# A nanobody against a bacterial carrier domain-containing protein

The target, a bacterial carrier domain-containing protein: MDSALFLENIHEALNNQVDELTLETAFQELEKWDSLASVSTVAMIYAEYDVQVSGDELLSCKTLGELKNKIVQKQQMLS

The starting nanobody, numbered sequentially along its chain: QVQLQESGGGLVQPGGSLRLSCAASGSTSSIRFMGWYRQVPGKERELVATILTERFIMFADSARGRFTISRGNAKNTVYLQMNNLKPEDTAVYYCWSLPVGSYGNPTWGQGTQVTVSS

Folding the sequences together gives this model.
Amino acid sequence: MDSALFLENIHEALNNQVDELTLETAFQELEKWDSLASVSTVAMIYAEYDVQVSGDELLSCKTLGELKNKIVQKQQMLS
Amino acid sequence: QVQLQESGGGLVQPGGSLRLSCAASGSTSSIRFMGWYRQVPGKERELVATILTERFIMFADSARGRFTISRGNAKNTVYLQMNNLKPEDTAVYYCWSLPVGSYGNPTWGQGTQVTVSS
């Protein structure tokens, strides 16, 4: 998975209302992070990466890097 | 264009139950997340529940265990079954829809009032 593209997809899911994102961003601590951000992120992950990440699985990830790794893990389980 | 129509709100006693319905119409050809938010006056809207499929459901902690979300036989209808209602569940409940593949800007319904009062 391309990290730069993943970060752009996250940025778009947050309606471009955040500044710079990195894989070390603690995304659930962002001031703009709310329940809509959670659902939009899950929707983006399904649309762009073809995996289902539950709300509980999303909450288990502290950083965007952890979320990226979760997505990759789930993609490998489907192949 | 998608239009959302809520129904089923009303006045109920504490411990009671209500079932909310939301019907989507218009351009509904894409797979869509649908669900419910609620808003107490003076507060921000908060997630209650959302569903993509019967196996892909999200709940807020406040709703988990008391509320159930499901899709109707019409495919474009979503139901929220609310059990053991409490005064703090009093709010305007909004139906909401987000197409998969077009994220970040959901469609909202007009809202239906739920009042839980002793």
């Amino acid at each position: 998975m391309d990290s730069a593209l993943f970060l752009e997809n996250i940025h778009e899911a947050l309606n471009n209302q955040v500044d710079e994102l990195t894989l070390e961003t603690a995304f659930q601590e962002l001031e703009k992070w709310d329940s809509l951000a959670s659902v939009s992120t899950v929707a983006m992950i399904y649309a762009e990466y073809d995996v289902q990440v539950s709300g509980d699985e999303l909450l288990s990830c502290k950083t965007l890097g952890e979320l990226k790794n979760k997505i990759v893990q789930k993609q490998q389980m489907l192949s | 264009q998608v239009q959302l129509q809520e129904s089923g709100g009303g006045l109920v006693q504490p411990g009671g139950s209500l079932r909310l319905s939301c019907a989507a119409s218009g351009s509904t050809s894409s797979i869509r997340f649908m669900g419910w938010y609620r808003q107490v006056p003076g507060k921000e809207r908060e997630l209650v529940a959302t569903i993509l499929t019967e196996r892909f459901i999200m709940f807020a902690d406040s709703a988990r265990g008391r509320f159930t979300i499901s899709r109707g036989n019409a495919k474009n209808t979503v139901y929220l079954q609310m059990n053991n209602l409490k005064p703090e569940d009093t709010a305007v409940y909004y139906c909401w829809s987000l197409p998969v593949g077009s994220y970040g800007n959901p469609t909202w319904g007009q809202g239906t009032q739920v009042t839980v009062s002793s």

Every structure, gain, loss and tie described here was computed rather than measured.

## CDR3 and the target's helices

With W96Y/L98P/G101Y/Y103W in place in step 1, predicted binding fell. The binder's Trp96 had covered target Leu36 and Val39, while its Tyr103 lay against Glu12, Ala13, Ala43, Met44 and Ala47 and hydrogen-bonded to Glu48. Tryptophan lacks tyrosine's hydroxyl and proline constrains the backbone, but without a reliable pose no mutation could be singled out.

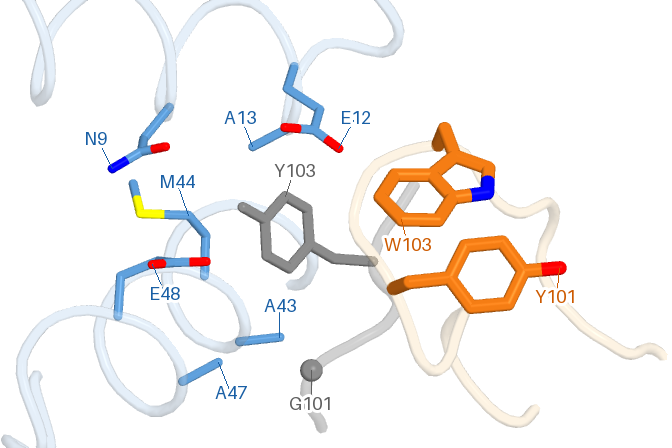
Y103W and G101Y laid onto the earlier pose near target Glu12, Met44 and Glu48, with old side chains gray, new ones orange and target residues blue. The close-ups each come from a single predicted structure, whose polar contacts are dashed; only those that persist from model to model count as bonds in the text.

My guess from the modelling was that step 2, W96I/P106W, left binding about unchanged. Both original side chains had touched the target's Leu36, and both replacements were hydrophobic too. The variant's placement was uncertain, so contacts could not explain the tie, and the starting design remained the baseline.

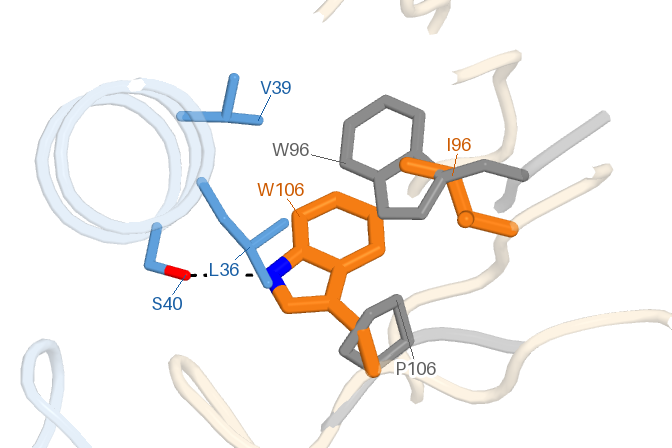
P106W and W96I near target Leu36, Val39 and Ser40.

## CDR1, CDR2 and the surface around target Tyr46

Introducing R32S/F56L in step 3 gave no real shift in predicted binding, and it was not kept. Neither arginine nor serine at binder position 32 held a steady contact. The binder's Leu56 still reached target Val42 and Gln52 but not Val53, and its Leu47 left Val39, suggesting that the full phenyl ring was dispensable.

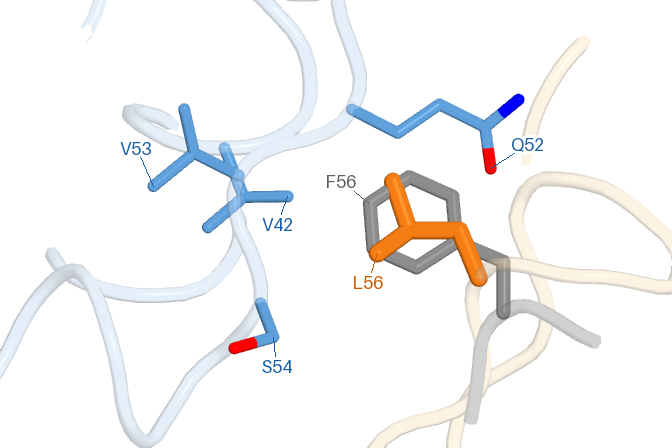
F56L beside target Val42, Gln52 and Val53.

Predicted binding after step 4, R55E/F56L/M58K/L98M, deteriorated. The binder's Met58 had rested on target Val42, a nonpolar neighbour that would poorly accommodate lysine's charge. That was only a possible cause, since the mutations came together and yielded no trustworthy pose.

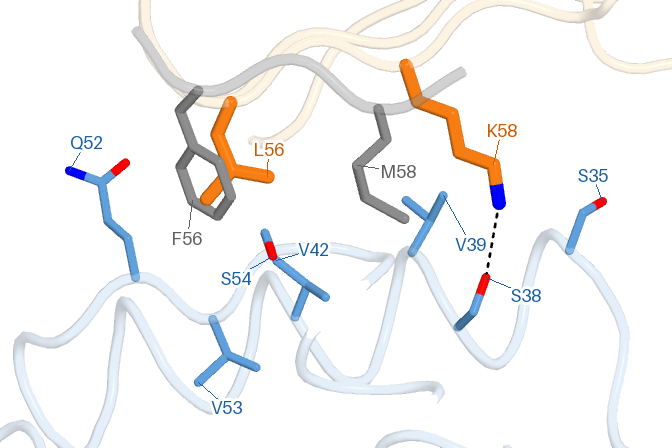
F56L and M58K near target Ser38, Val39, Val42 and Gln52.

When R32L/F33S was introduced in step 5, predicted binding improved greatly, giving a new baseline. The binder's Leu32 settled on target Ala43 and Ala47, whereas Arg32 had found no steady partner, and Ser33 only grazed the Ala43 that Phe33 had covered. In CDR2, Thr50, Leu52 and Thr53 gained target Val39, Ala43 and Tyr46 respectively, although the binder's Tyr103 lost Glu12. Leucine suits a flat alanine patch, and removing the ring may have let CDR2 approach, but the two effects were not separated.

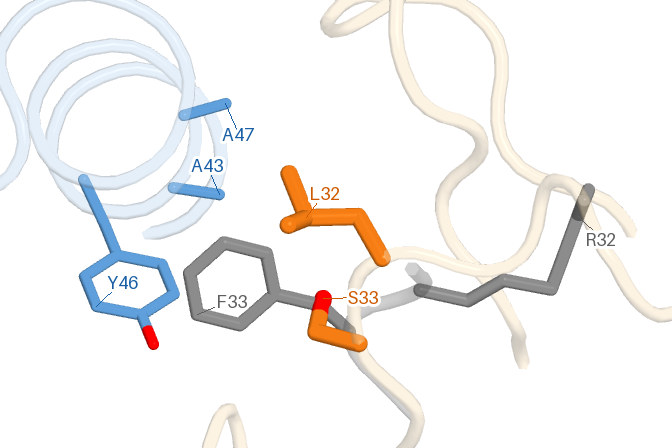
R32L and F33S by target Ala43, Tyr46 and Ala47, with the old binder laid onto the new pose.

Introduced into this baseline, L52I/F56V was a predicted setback in step 6. The binder's Ile52 kept target Ala43 and Tyr46 and added Val42. Its Val56, however, retained only Gln52, where phenylalanine had also covered Val42, Tyr46 and Val53. Valine was probably too short to span that surface.

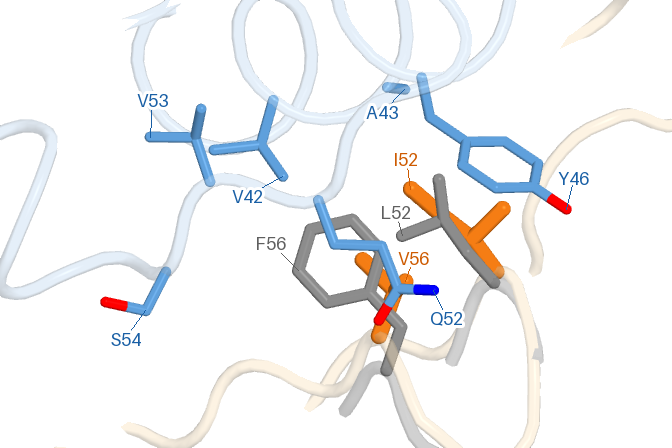
F56V and L52I beside target Val42, Ala43, Tyr46 and Gln52.

With F56Q/G101N/S102A/G104Y in step 7, predicted binding dropped. The binder's Gln56 hydrogen-bonded to the backbone of target Val53 but left Tyr46. Its Tyr104 reached Ala13 and Asn15, giving up the backbone hydrogen bond from Gly104 to Glu12, while binder positions 101 and 102 lost their faint touch on Glu12. The binder's Leu47 and Met58 also slipped off target Val39 and Val42, so the new contacts apparently did not repay the losses.

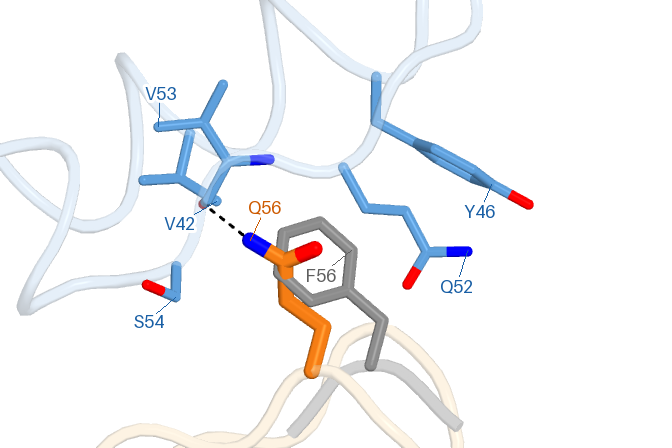
F56Q beside target Val42, Tyr46, Gln52 and Val53.

For step 8, L52V/F56L, the calculations suggested stronger binding, and the pair joined the baseline. The binder's Val52 kept target Ala43 and Tyr46, and its Leu56 held Val42, Tyr46 and Gln52, releasing only Val53. Nearby, the binder's Thr53 gained a hydrogen bond to Gln52, and its Met58 reached Ser38 and Gly55. Modestly smaller hydrophobic side chains may together have seated CDR2 more closely.

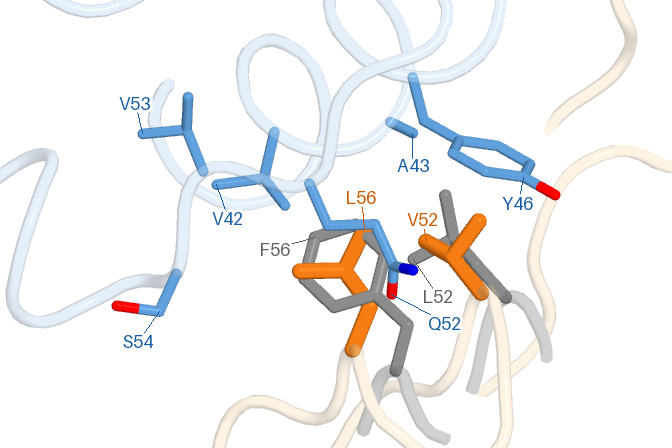
F56L and L52V against target Val42, Ala43, Tyr46 and Gln52.

## The surface from target Val39 to Ala47

Introducing W96M in step 9 brought an improvement in predicted binding, and it was carried forward. The binder's Trp96 had pressed on target Leu36 and Val39, whereas Met96 merely brushed Val39, and its Leu98 moved from Ser40 to Val39. Reduced contact does not explain a gain, though flexible methionine may have left its neighbours more room.

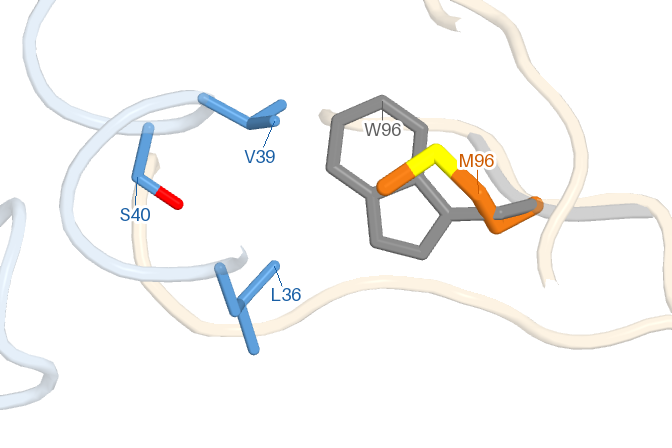
W96M near target Leu36, Val39 and Ser40.

Predicted binding after step 10, L32F/G104P, deteriorated sharply. The binder's Phe32 did not hold target Ala43 and Ala47 as leucine had. Its Pro104 touched Gln17 but lost the backbone hydrogen bond to Glu12, plausibly because proline has no amide hydrogen and restricts the loop. The binder's Ile31 gained Tyr46 and Ala47 and its Arg64 formed a salt bridge with Asp56, yet Leu47, Met58 and Tyr103 each lost a contact.

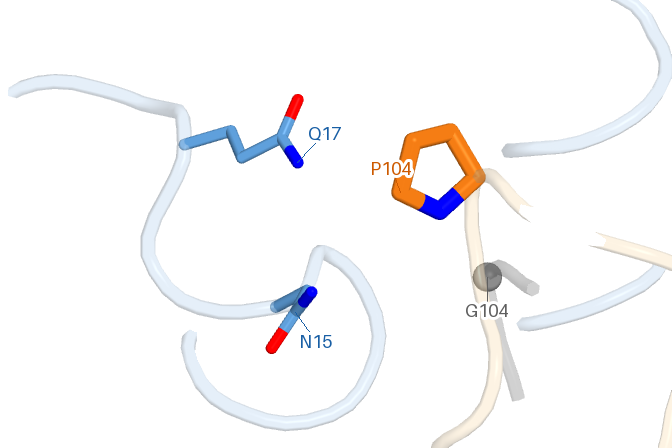
G104P near target Asn15 and Gln17, with the old binder laid onto the new pose.

When L32I/L56I entered the baseline in step 11, predicted binding weakened. The binder's Ile32 kept target Ala47 but traded Ala43 for Tyr46. Its Ile56 had the same partners as leucine, although its Met58 lost Val42. Isoleucine branches closer to the backbone, so shape may have mattered at one or both positions.

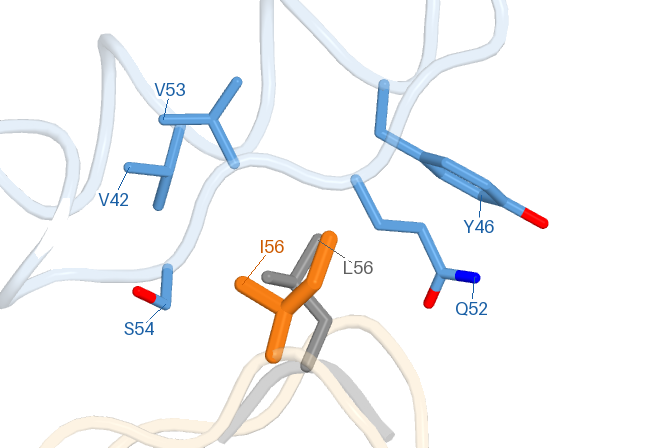
L56I beside target Val42, Tyr46 and Gln52.

In step 12, L32I/T50I/M96R/Y103R was a large setback for predicted binding. The binder's Tyr103 had stretched across target Glu12, Ala13, Met44, Ala47 and Glu48, while its Thr50 and Met96 sat by Val39. Arginine might pair with the glutamates, but charge beside valine and methionine is costly. No dependable pose emerged to test that reading.

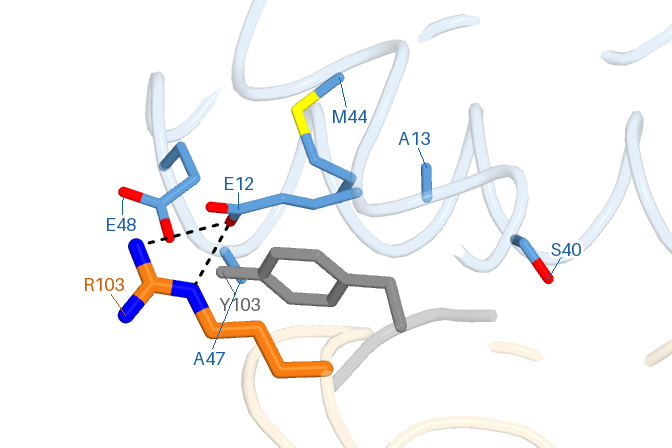
Y103R near target Glu12, Met44, Ala47 and Glu48.

## Where the loops meet target Val39 and Gln52

With S33F alone in step 13, predicted binding fell steeply. The binder's Phe33 covered target Val39 and Ala43, much more than serine had, but its Leu98 shifted from Val39 to Ser40. In CDR3, Gly104 lost its backbone hydrogen bond to target Glu12 and took over Tyr103's bond to Ser40. The ring seemed to compete with Leu98 and disturb the loop.

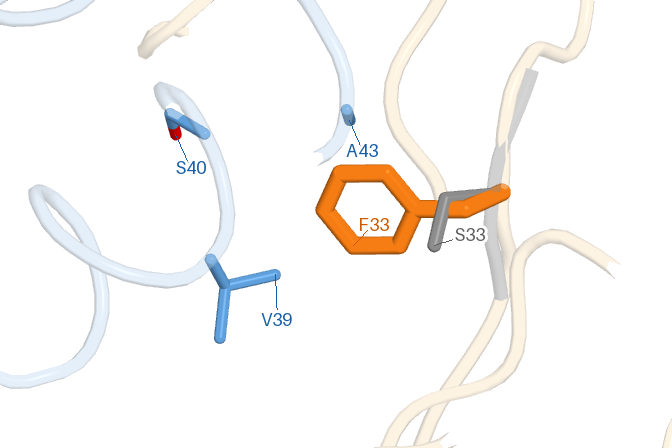
S33F beside target Val39, Ser40 and Ala43.

My reading of the predictions was that step 14, L56F/S102G, weakened binding. The binder's Phe56 regained target Val53, and position 102 still only skimmed Glu12. However, the binder's Val52 lost Ala43, its Thr53 lost the hydrogen bond to Gln52, and its Met58 left Ser38. The larger ring may have displaced CDR2, though added flexibility from glycine could also have contributed.

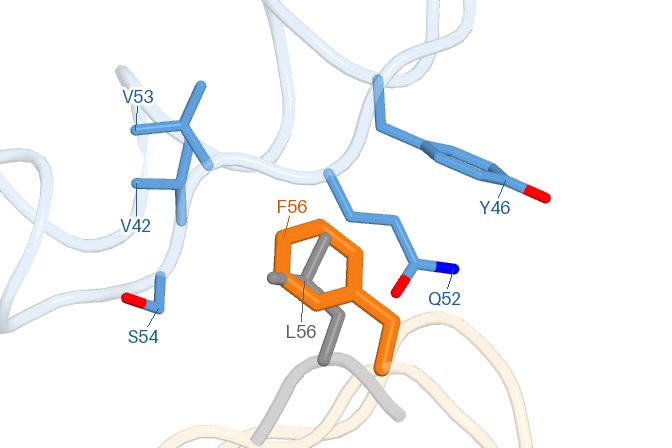
L56F beside target Val42, Tyr46, Gln52 and Val53.

Introducing S33F/R55E/L98G/P99R in step 15 improved predicted binding, and this became the baseline. The binder's Phe33 again covered target Val39 and Ala43, but now Gly98 made no steady contact and CDR3 kept its backbone hydrogen bonds. The binder's Glu55 hydrogen-bonded to Gln52, which arginine had only grazed, and position 99 still had no steady partner. Removing Leu98 plausibly made room for the ring that had been so costly alone, although the rescue was not isolated to that mutation.

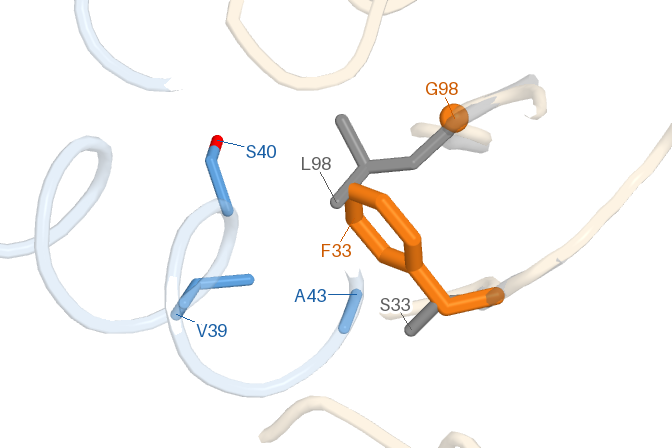
S33F and L98G near target Val39, Ser40 and Ala43.

Predicted binding after step 16, L32A/V52L/M58K/R99P, worsened greatly. Alanine shortened the binder side chain that had covered target Ala43 and Ala47, and leucine added bulk by Tyr46. Lysine replaced a methionine lying across target Ser38, Val39, Val42 and Gly55. Lost packing and a poorly placed charge were plausible causes, but the pose was too uncertain to tell.

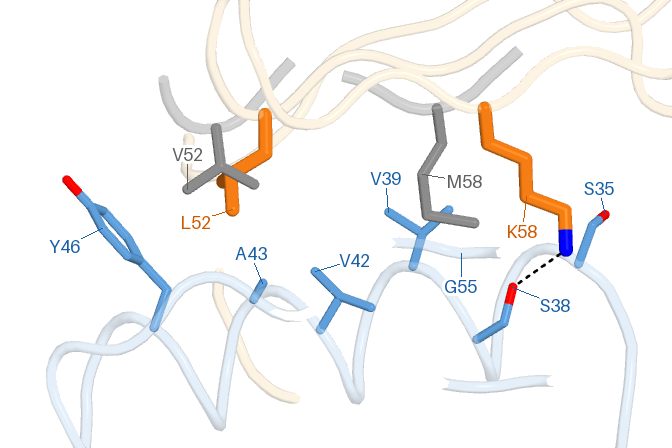
M58K and V52L near target Val39, Val42, Ala43 and Tyr46.

## The whole interface

The best design came from step 15 and was predicted to bind far better than the start, with a confidently modelled interface. It carried R32L/L52V/R55E/F56L/W96M/L98G/P99R: QVQLQESGGGLVQPGGSLRLSCAASGSTSSILFMGWYRQVPGKERELVATIVTEELIMFADSARGRFTISRGNAKNTVYLQMNNLKPEDTAVYYCMSGRVGSYGNPTWGQGTQVTVSS

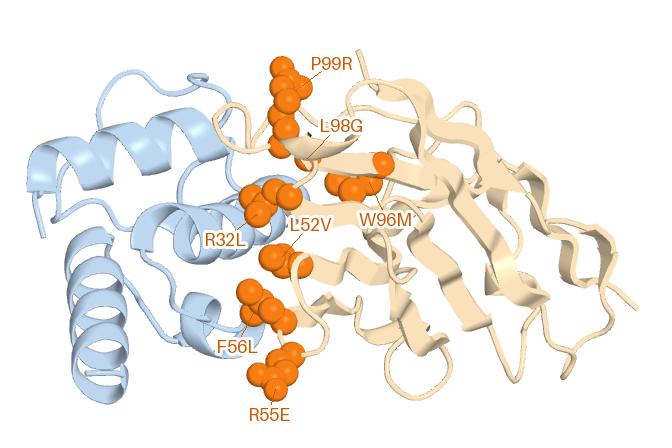
The final complex, with the target pale blue, the binder pale orange and side chains that differ from the start as orange spheres.

The predictions favored hydrophobic side chains of fitting size over the target's Val39, Val42, Ala43, Tyr46 and Ala47. On the binder, these were Leu32 on the alanines, Val52 and Leu56 around Tyr46, and Met58 across the valines, with methionine preferred to tryptophan at 96. Phe33 was favored only in a set that also trimmed Leu98 to glycine.

The favored design ringed this patch with hydrogen bonds: binder Thr53 and Glu55 to target Gln52, Tyr103 to Ser40 and Glu48, Gly104 to the Glu12 backbone, and framework Tyr37 to Ser35 and Leu36.

The clearest thing the predictions disfavored was placing Phe33 alongside Leu98. They also argued against lysine at binder position 58, valine, isoleucine or glutamine at 56, and replacing Leu32, Tyr103 or Gly104, though those changes were only tested in combinations.